# Fitting a nanobody to a helix of actinorhodin polyketide synthase

A helix that mixes charged, polar and greasy side chains poses an awkward chemical problem. A binder has to cover the hydrocarbon while giving any polar group it buries a partner to replace water. Here that surface belongs to actinorhodin polyketide synthase from actinomycetes, and the binder is a nanobody of 126 residues. All structures and binding effects described here come from computation, and none from measurement.

Target sequence: MSEQQFTRSDLTRILLEGAGAEEGVDLNGDILDADFEELGYESLALLETGGRIEREYGISLDDTALTDVHTPRQLIELVNGQLLAAA

Starting nanobody: DVQLVESGGGLVQAGGSLRVSCAASGRTTDTSIMGWFRQAPGKEREFVAAIGYFTGGTYYADSVKGRFTISRDSAKNTVYLQMNSLKPEDTAVYYCAAGGIDSTGYNGLSDNADYWGQGTQVTVSS

A model of the two together, with the target as the first chain:
């Protein structure tokens, strides 16, 4: 029985594969509680990131839930909650 | 450190309702997600429900969807599981668990969660 987890490293990889990183932003730094907009990610980029996560992990993320997410910590929590429910 | 104490277990007839509680103390603001697992005799421990600290999102195993409701009282650092329409198959020891997100990754809720309660017995008679 394999339990998938969604980590900060997974999020960083997916952000780079999709929208990339803004100049001067270190996604491996202290970003967990920073607002995505401050990190250079607007709403459309977050929806795209959500879609990548859905496809890679085989889960469903509600667009309303994604729009309520403001920080990496919140997104990581949301994804892992859905993984728990899908297991 | 976070300490978890369950309460509210007991004996109830099938079709009945029961509410179990998990009081958390210590550094509860470091936890991302709290929830419930259960283990019946001779079975593996299984996920029941969880609630996220940062988002307030709720998550349920398919076997309890529509019958169980998880909630949180932030002022008391307490998570509740309201169990309705109980079946004999719900008989188990119910464990509270908590996990969090640290700077290196997800410290999530699973069979290997960082913090566990002692468990509370729920018995559903036919």
């Amino acid at each position: 029985m394999s339990e998938q987890q969604f980590t900060r490293s997974d999020l960083t990889r997916i952000l780079l594969e999709g929208a990339g990183a803004e100049e001067g932003v270190d996604l491996n730094g202290d970003i967990l509680d920073a607002d995505f907009e401050e990190l250079g990610y607007e709403s459309l980029a977050l929806l795209e990131t959500g879609g990548r996560i859905e496809r890679e992990y085989g889960i469903s993320l509600d667009d309303t839930a994604l729009t309520d997410v403001h920080t990496p910590r919140q997104l990581i929590e949301l994804v892992n909650g859905q993984l728990l429910a899908a297991a | 450190d976070v300490q978890l104490v369950e309460s509210g277990g007991g004996l109830v007839q099938a079709g009945g309702s029961l509410r179990v509680s998990c009081a958390a103390s210590g550094r509860t603001t470091d936890t991302s997600i709290m929830g419930w697992f259960r283990q019946a005799p001779g079975k593996e421990r299984e996920f029941v429900a969880a609630i996220g600290y940062f988002t307030g999102g709720t998550y349920y195993a398919d076997s309890v969807k529509g019958r169980f409701t998880i909630s949180r009282d932030s002022a008391k650092n307490t998570v509740y599981l309201q169990m309705n329409s109980l079946k004999p198959e719900d008989t188990a020891v119910y464990y509270c668990a908590a996990g969090g997100i640290d700077s290196t990754g997800y410290n999530g809720l699973s069979d290997n969660a960082d913090y566990w309660g002692q468990g509370t017995q729920v018995t559903v008679s036919s």

Numbering runs sequentially along each chain, with no antibody scheme. At the start, the binder's Ser32 in CDR1 and Tyr53, Phe54 and Thr55 in CDR2 hydrogen-bond to the target's Glu77, while CDR3 and the framework pack against other parts of the same helix. Each design is built from the running best and compared with it.

## Along the helix, from CDR2 to CDR3

Under G52K, predicted binding to the target is far worse. The binder's Gly52, in CDR2, only grazes the target's Glu77, and with lysine no reliable complex emerges. A positive charge beside a glutamate looks attractive, but there may be no room for a long side chain where glycine has none.

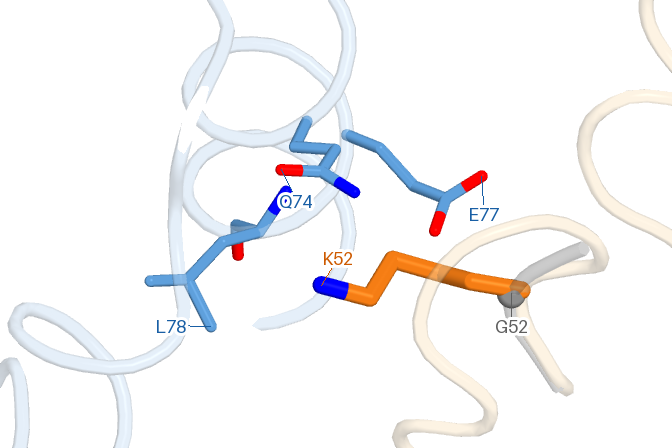
G52K is overlaid on the earlier pose near target Gln74, Glu77 and Leu78, with the old side chain gray, the new one orange and target residues blue. In every panel, a dashed line is a polar contact in that particular model; the text goes by what most predictions agree on, which may be fewer bonds.

The complex formed by the target and the binder bearing Y59H is likely far looser than with the running best. Tyr59, in CDR2, lies against the target's Gly81 and Gln82, and the histidine variant finds no dependable pose. A glycine leaves a flat patch on a helix, which a smaller, more polar ring probably covers less well.

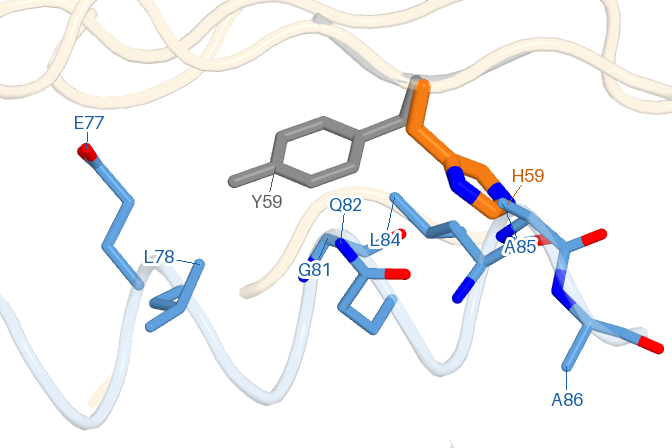
Y59H is overlaid on the earlier pose near target Gly81, Gln82 and Ala85.

Against the target, the Y106H form is predicted to perform far worse than the running best. Tyr106, in CDR3, packs against the target's Ile76 and Asn80, whereas the variant cannot be placed with confidence. Histidine may be a poor neighbor for isoleucine, though the contacts alone do not explain so large a drop.

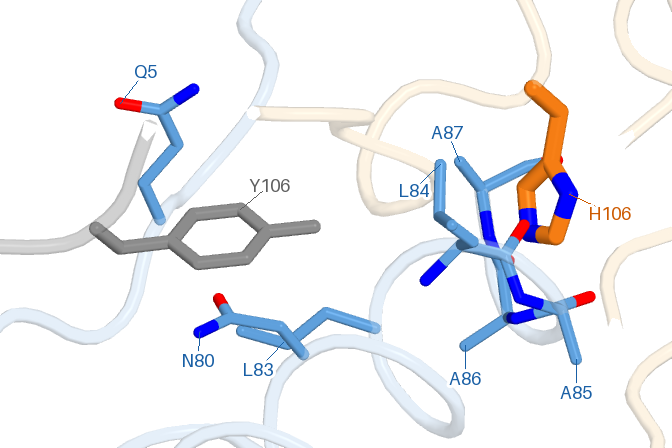
Y106H is overlaid on the earlier pose near target Gln5, Asn80 and Leu84.

Variant G99M/I101W has higher predicted affinity than the running best. In CDR3, Gly99 has no lasting contact, while methionine reaches the target's Gln5 and Asn80. Ile101 touches the target's Arg73, and tryptophan adds its Leu32 and Ile76. The pose shifts: binder Ile33 gains target Glu77 and Asn80, and binder Phe37 meets target Met1, while binder Tyr106 and Leu109 lose their packing. Added nonpolar coverage plausibly helps, but neither substitution can be credited alone. Both are carried forward.

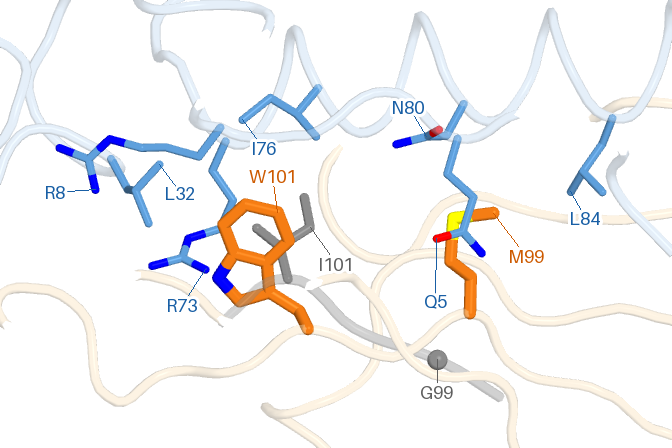
G99M/I101W is shown with target Gln5, Leu32, Arg73, Ile76 and Asn80.

The Y53K/Y59Q/D114L variant's modelled binding falls far short of the running best. Before the change, the binder's Tyr53 backbone bonds to target Glu77, Tyr59 covers target Gly81 and Gln82, and Asp114 in CDR3 rests on target Met1. Afterwards there is no trustworthy pose. Losing the ring at 59 is a suspect, given Y59H, but the three effects cannot be separated.

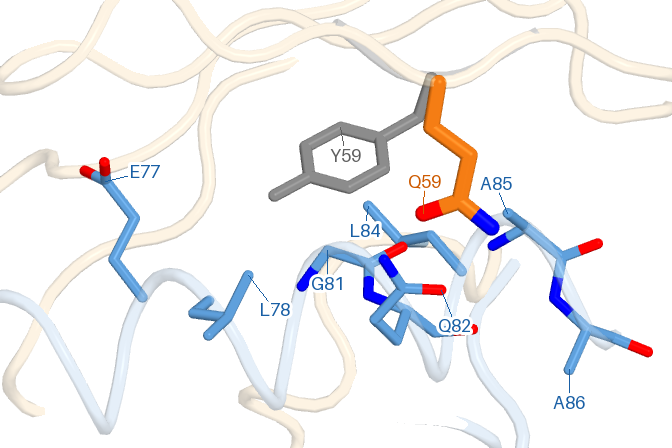
Y59Q, from Y53K/Y59Q/D114L, is overlaid on the earlier pose near target Gly81 and Gln82.

## CDR1 and the loops around the target's Glu77

For I33L, predicted binding to the target is higher. Ile33, in CDR1, packs against the target's Glu77 and Asn80, and leucine keeps both while adding Gly81. Moving the branch one carbon away from the backbone seems to fit the helix better. The pose shifts again, with binder Met99 leaving target Asn80 and binder Asp114 and Trp116 leaving target Met1. Leu33 joins the running best.

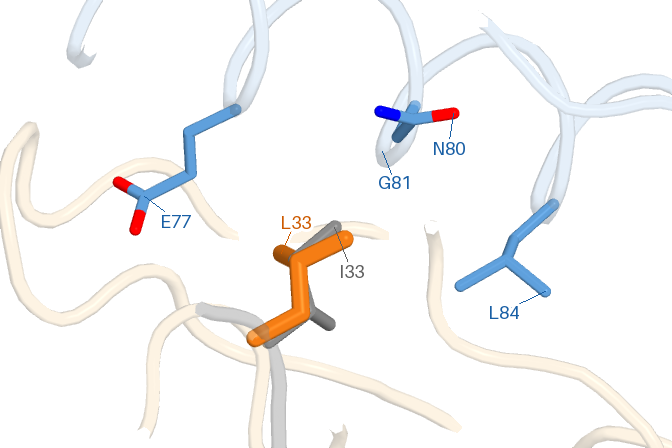
I33L is shown with target Glu77, Asn80, Gly81 and Leu84.

Under G52Y/T55N/W101K, computed binding is far worse. In the running best, Gly52 skims target Glu77, Thr55 packs on target Gln74 and bonds to Glu77 through both backbone and side chain, and Trp101 now packs only on target Arg73. The variant has no credible pose. Crowding at 52, disturbed hydrogen bonds at 55 and a lysine facing an arginine are all possible causes.

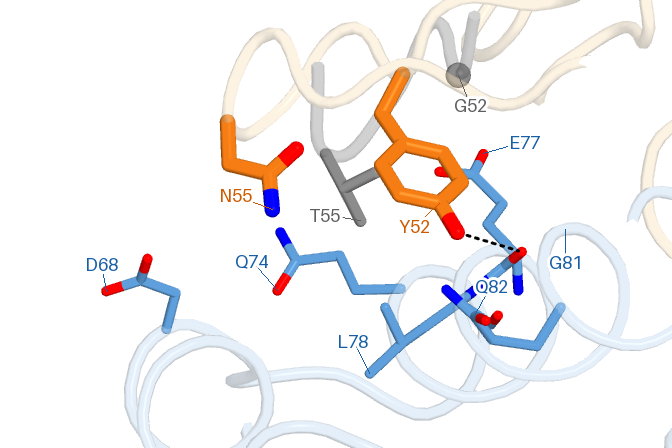
G52Y and T55N, from G52Y/T55N/W101K, are shown with target Gln74, Glu77 and Leu78.

With F54S, the complex is likely no different in strength from that of the running best. The binder's Phe54 packs against target Arg73 and Glu77, and its backbone bonds to target Gln74 and Glu77. Serine keeps the Arg73 contact and the backbone bond to Glu77, loses the others, and adds a side-chain bond to Glu77. The ring appears dispensable, but with no gain, Phe54 stays.

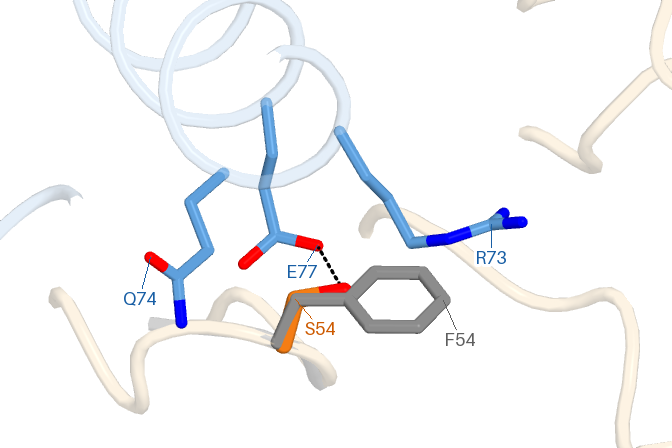
F54S is shown with target Arg73, Gln74 and Glu77.

The F54S/L109M/S110G form is expected to perform on a par with the running best. Ser54 again holds target Arg73 and the backbone bond to Glu77, this time without the side-chain bond. In CDR3, Leu109 has no stable contact and methionine just brushes target Glu3, while position 110 swaps a faint touch on target Gln5 for faint ones on Met1 and Glu3. Binder Tyr106 gains target Gln5, and binder Ser32 loses its bond to Glu77. These small trades seem to cancel, and none is kept.

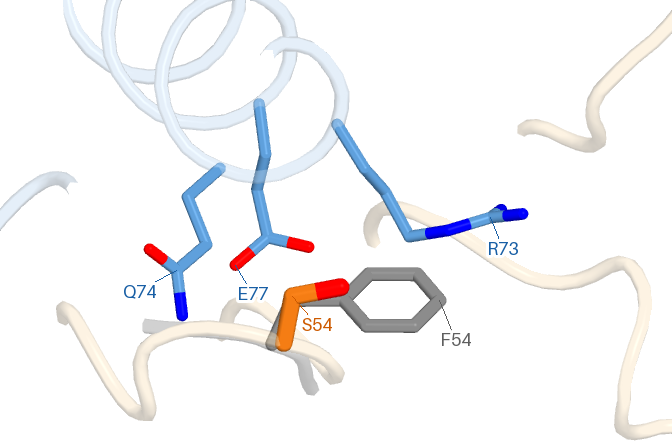
F54S, from F54S/L109M/S110G, is shown with target Arg73, Gln74 and Glu77.

Variant Y53H/T55Y/Y59R has far lower predicted affinity than the running best. It alters two binder residues that bond to target Glu77 and the one covering target Gly81 and Gln82, and no convincing complex results. Tyrosine at 55 probably cannot put its hydroxyl where threonine does, although the change at 59 might suffice to explain the loss.

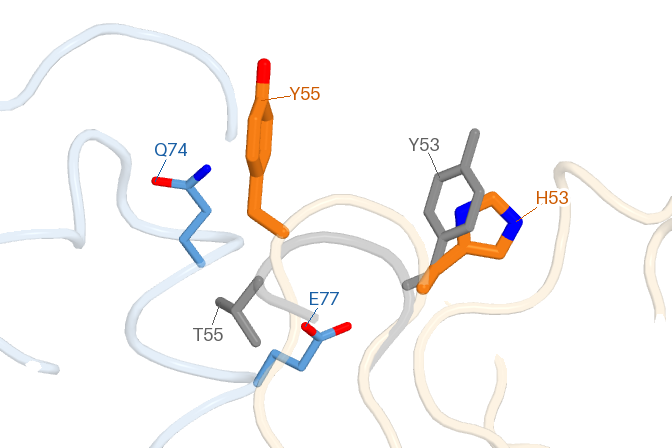
Y53H and T55Y, from Y53H/T55Y/Y59R, are overlaid on the earlier pose near target Gln74 and Glu77.

The S110G variant's predicted binding parallels the running best. The binder's Ser110 scarcely reaches target Gln5, and glycine scarcely reaches target Leu84. The hydroxyl apparently does little at this edge of the interface, and the running best is unchanged.

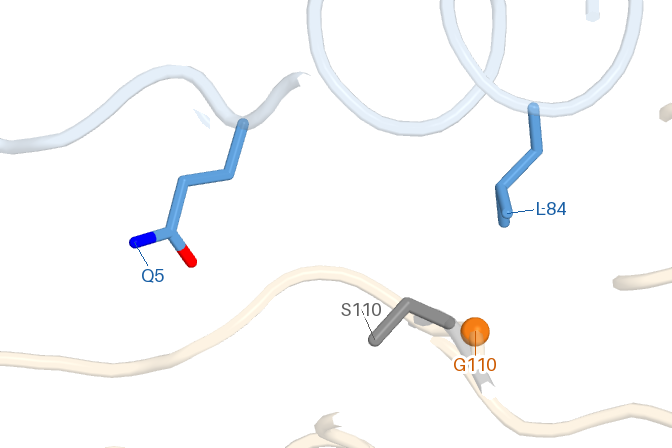
S110G is shown with target Gln5 and Leu84.

For G52R/T55K/Y59L, modelled binding is far lower, with no reliable pose. The design puts two positive charges where Gly52 and Thr55 sit beside target Glu77, and removes the ring over target Gly81 and Gln82. No single cause is isolated, but charge complementarity does not appear to make up for lost shape and hydrogen bonds.

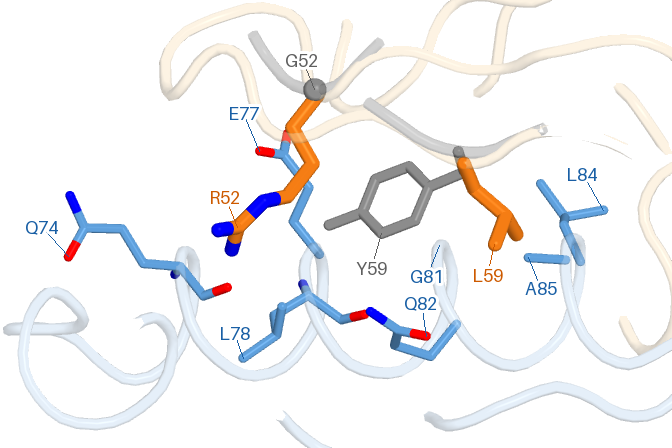
G52R and Y59L, from G52R/T55K/Y59L, are overlaid on the earlier pose near target Glu77, Gly81 and Gln82.

Under S32R/G52R/Y106L, predicted binding is far worse. In the running best, Ser32 bonds to target Glu77, Gly52 lies next to it, and Tyr106 is back against target Ile76 and Asn80. The variant yields no dependable complex. As with each earlier side chain at 52, crowding is plausible, though the other two substitutions may contribute.

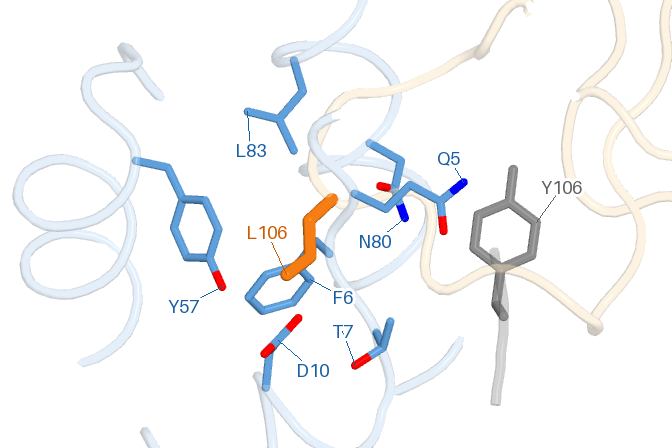
Y106L, from S32R/G52R/Y106L, is overlaid on the earlier pose near target Gln5, Phe6 and Asn80.

The binder bearing S32G likely forms a complex about as tight as the running best does. Ser32's hydrogen bond to target Glu77 gives way to a glancing contact. That bond seems to add little, perhaps because CDR2 already supplies the glutamate with partners. Serine stays.

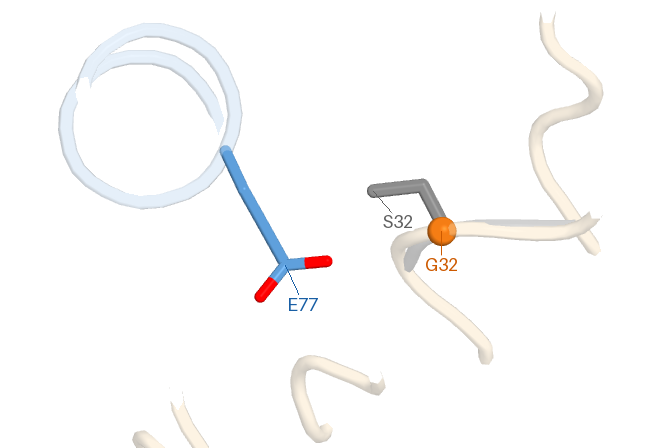
S32G is shown with target Glu77.

## CDR3 and CDR2 across the helix face

Against the target, the W101I/Y106T/L109M form is predicted to perform better than the running best. Where Trp101 packs on target Arg73, the restored isoleucine settles against target Leu32 and Ile76, a natural match of aliphatic side chains. Thr106 gives up tyrosine's contacts with target Ile76 and Asn80, and position 109 has no lasting contact before or after. As the pose shifts, binder Met99 regains target Asn80 and binder Trp116 regains target Met1.

All three substitutions are carried forward, with the credit unassigned. In this setting, neither Trp101 nor Tyr106 is essential. The contacts do not explain why threonine is tolerated at 106 when histidine, in the starting design, is not.

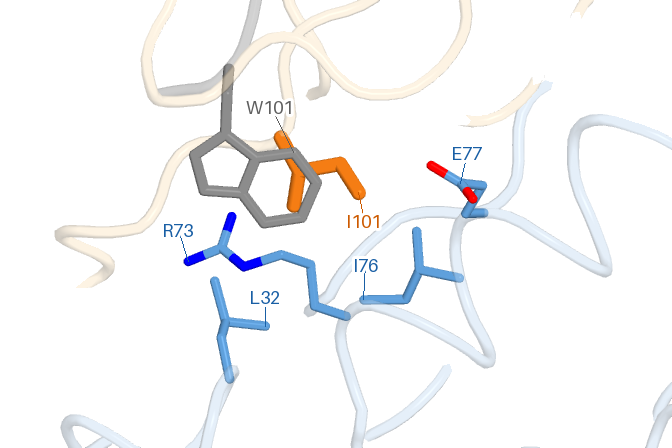
W101I, from W101I/Y106T/L109M, is shown with target Leu32, Arg73, Ile76 and Glu77.

Variant Y53W/G108A has lower predicted affinity than the running best. Trp53 keeps the backbone bond that Tyr53 makes to target Glu77, while Ala108 in CDR3 loses glycine's slight touch on target Ser9, and the pose shifts. These small contact changes leave the decline unexplained, and neither substitution is kept.

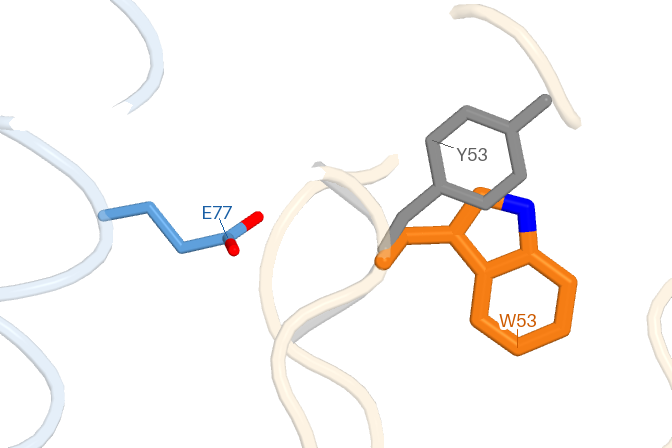
Y53W, from Y53W/G108A, is shown with target Glu77.

The Y59Q variant is computed to underperform the running best by a wide margin. Tyr59's packing on target Gly81 and Gln82 gives way to no credible pose at all. Here glutamine is tested alone, and together with Y59H it suggests that this patch needs a broad aromatic face.

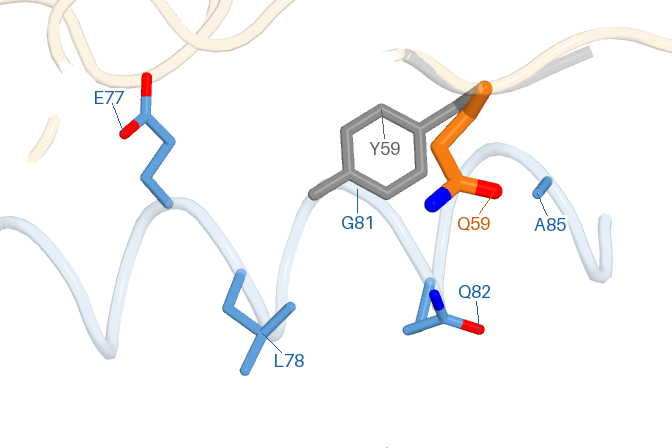
Y59Q is overlaid on the earlier pose near target Gly81, Gln82 and Ala85.

## The whole interface

The best design overall carries I33L/G99M/Y106T/L109M, with position 101 back at isoleucine. It is predicted to bind far better than the start, and its modelled interface is confident.

Final nanobody: DVQLVESGGGLVQAGGSLRVSCAASGRTTDTSLMGWFRQAPGKEREFVAAIGYFTGGTYYADSVKGRFTISRDSAKNTVYLQMNSLKPEDTAVYYCAAMGIDSTGTNGMSDNADYWGQGTQVTVSS

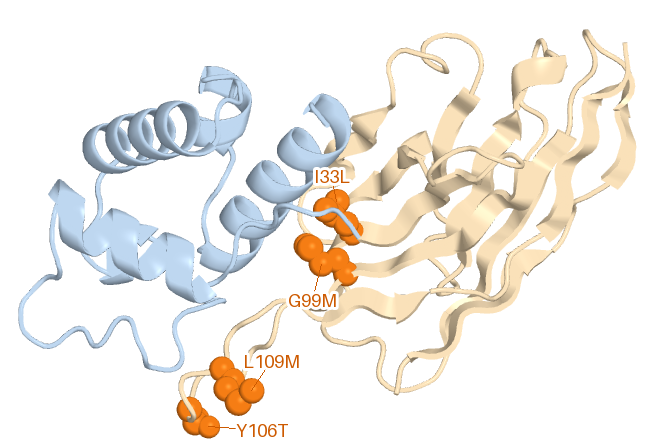
The whole final complex has the target in pale blue, the binder in pale orange and the side chains that differ from the start as orange spheres.

The predictions favor a binder that surrounds the target's Glu77 with neutral hydrogen-bond donors, from the backbone of binder residues 53 to 55 and the hydroxyl of Thr55. They favor glycine at 52, tyrosine at 59 over the target's Gly81 and Gln82, and leucine at 33 against its Glu77, Asn80 and Gly81. Binder positions 32, 54 and 110 accept smaller residues without gain.

Around that core, the favored design uses nonpolar side chains: Met99 on target Asn80, Ile101 on target Leu32 and Ile76, and framework Phe47 on target Leu84 and Ala85. The target's N-terminus is held too, with binder Phe37, Ala97 and Trp116 around Met1 and binder Asn112 and Asp114 bonding to Gln5, though these contacts are not tested individually.

The predictions argue against bulk at binder position 52, against replacing Tyr59, and against crowding lysine or arginine around the target's Glu77 simply because the charges match.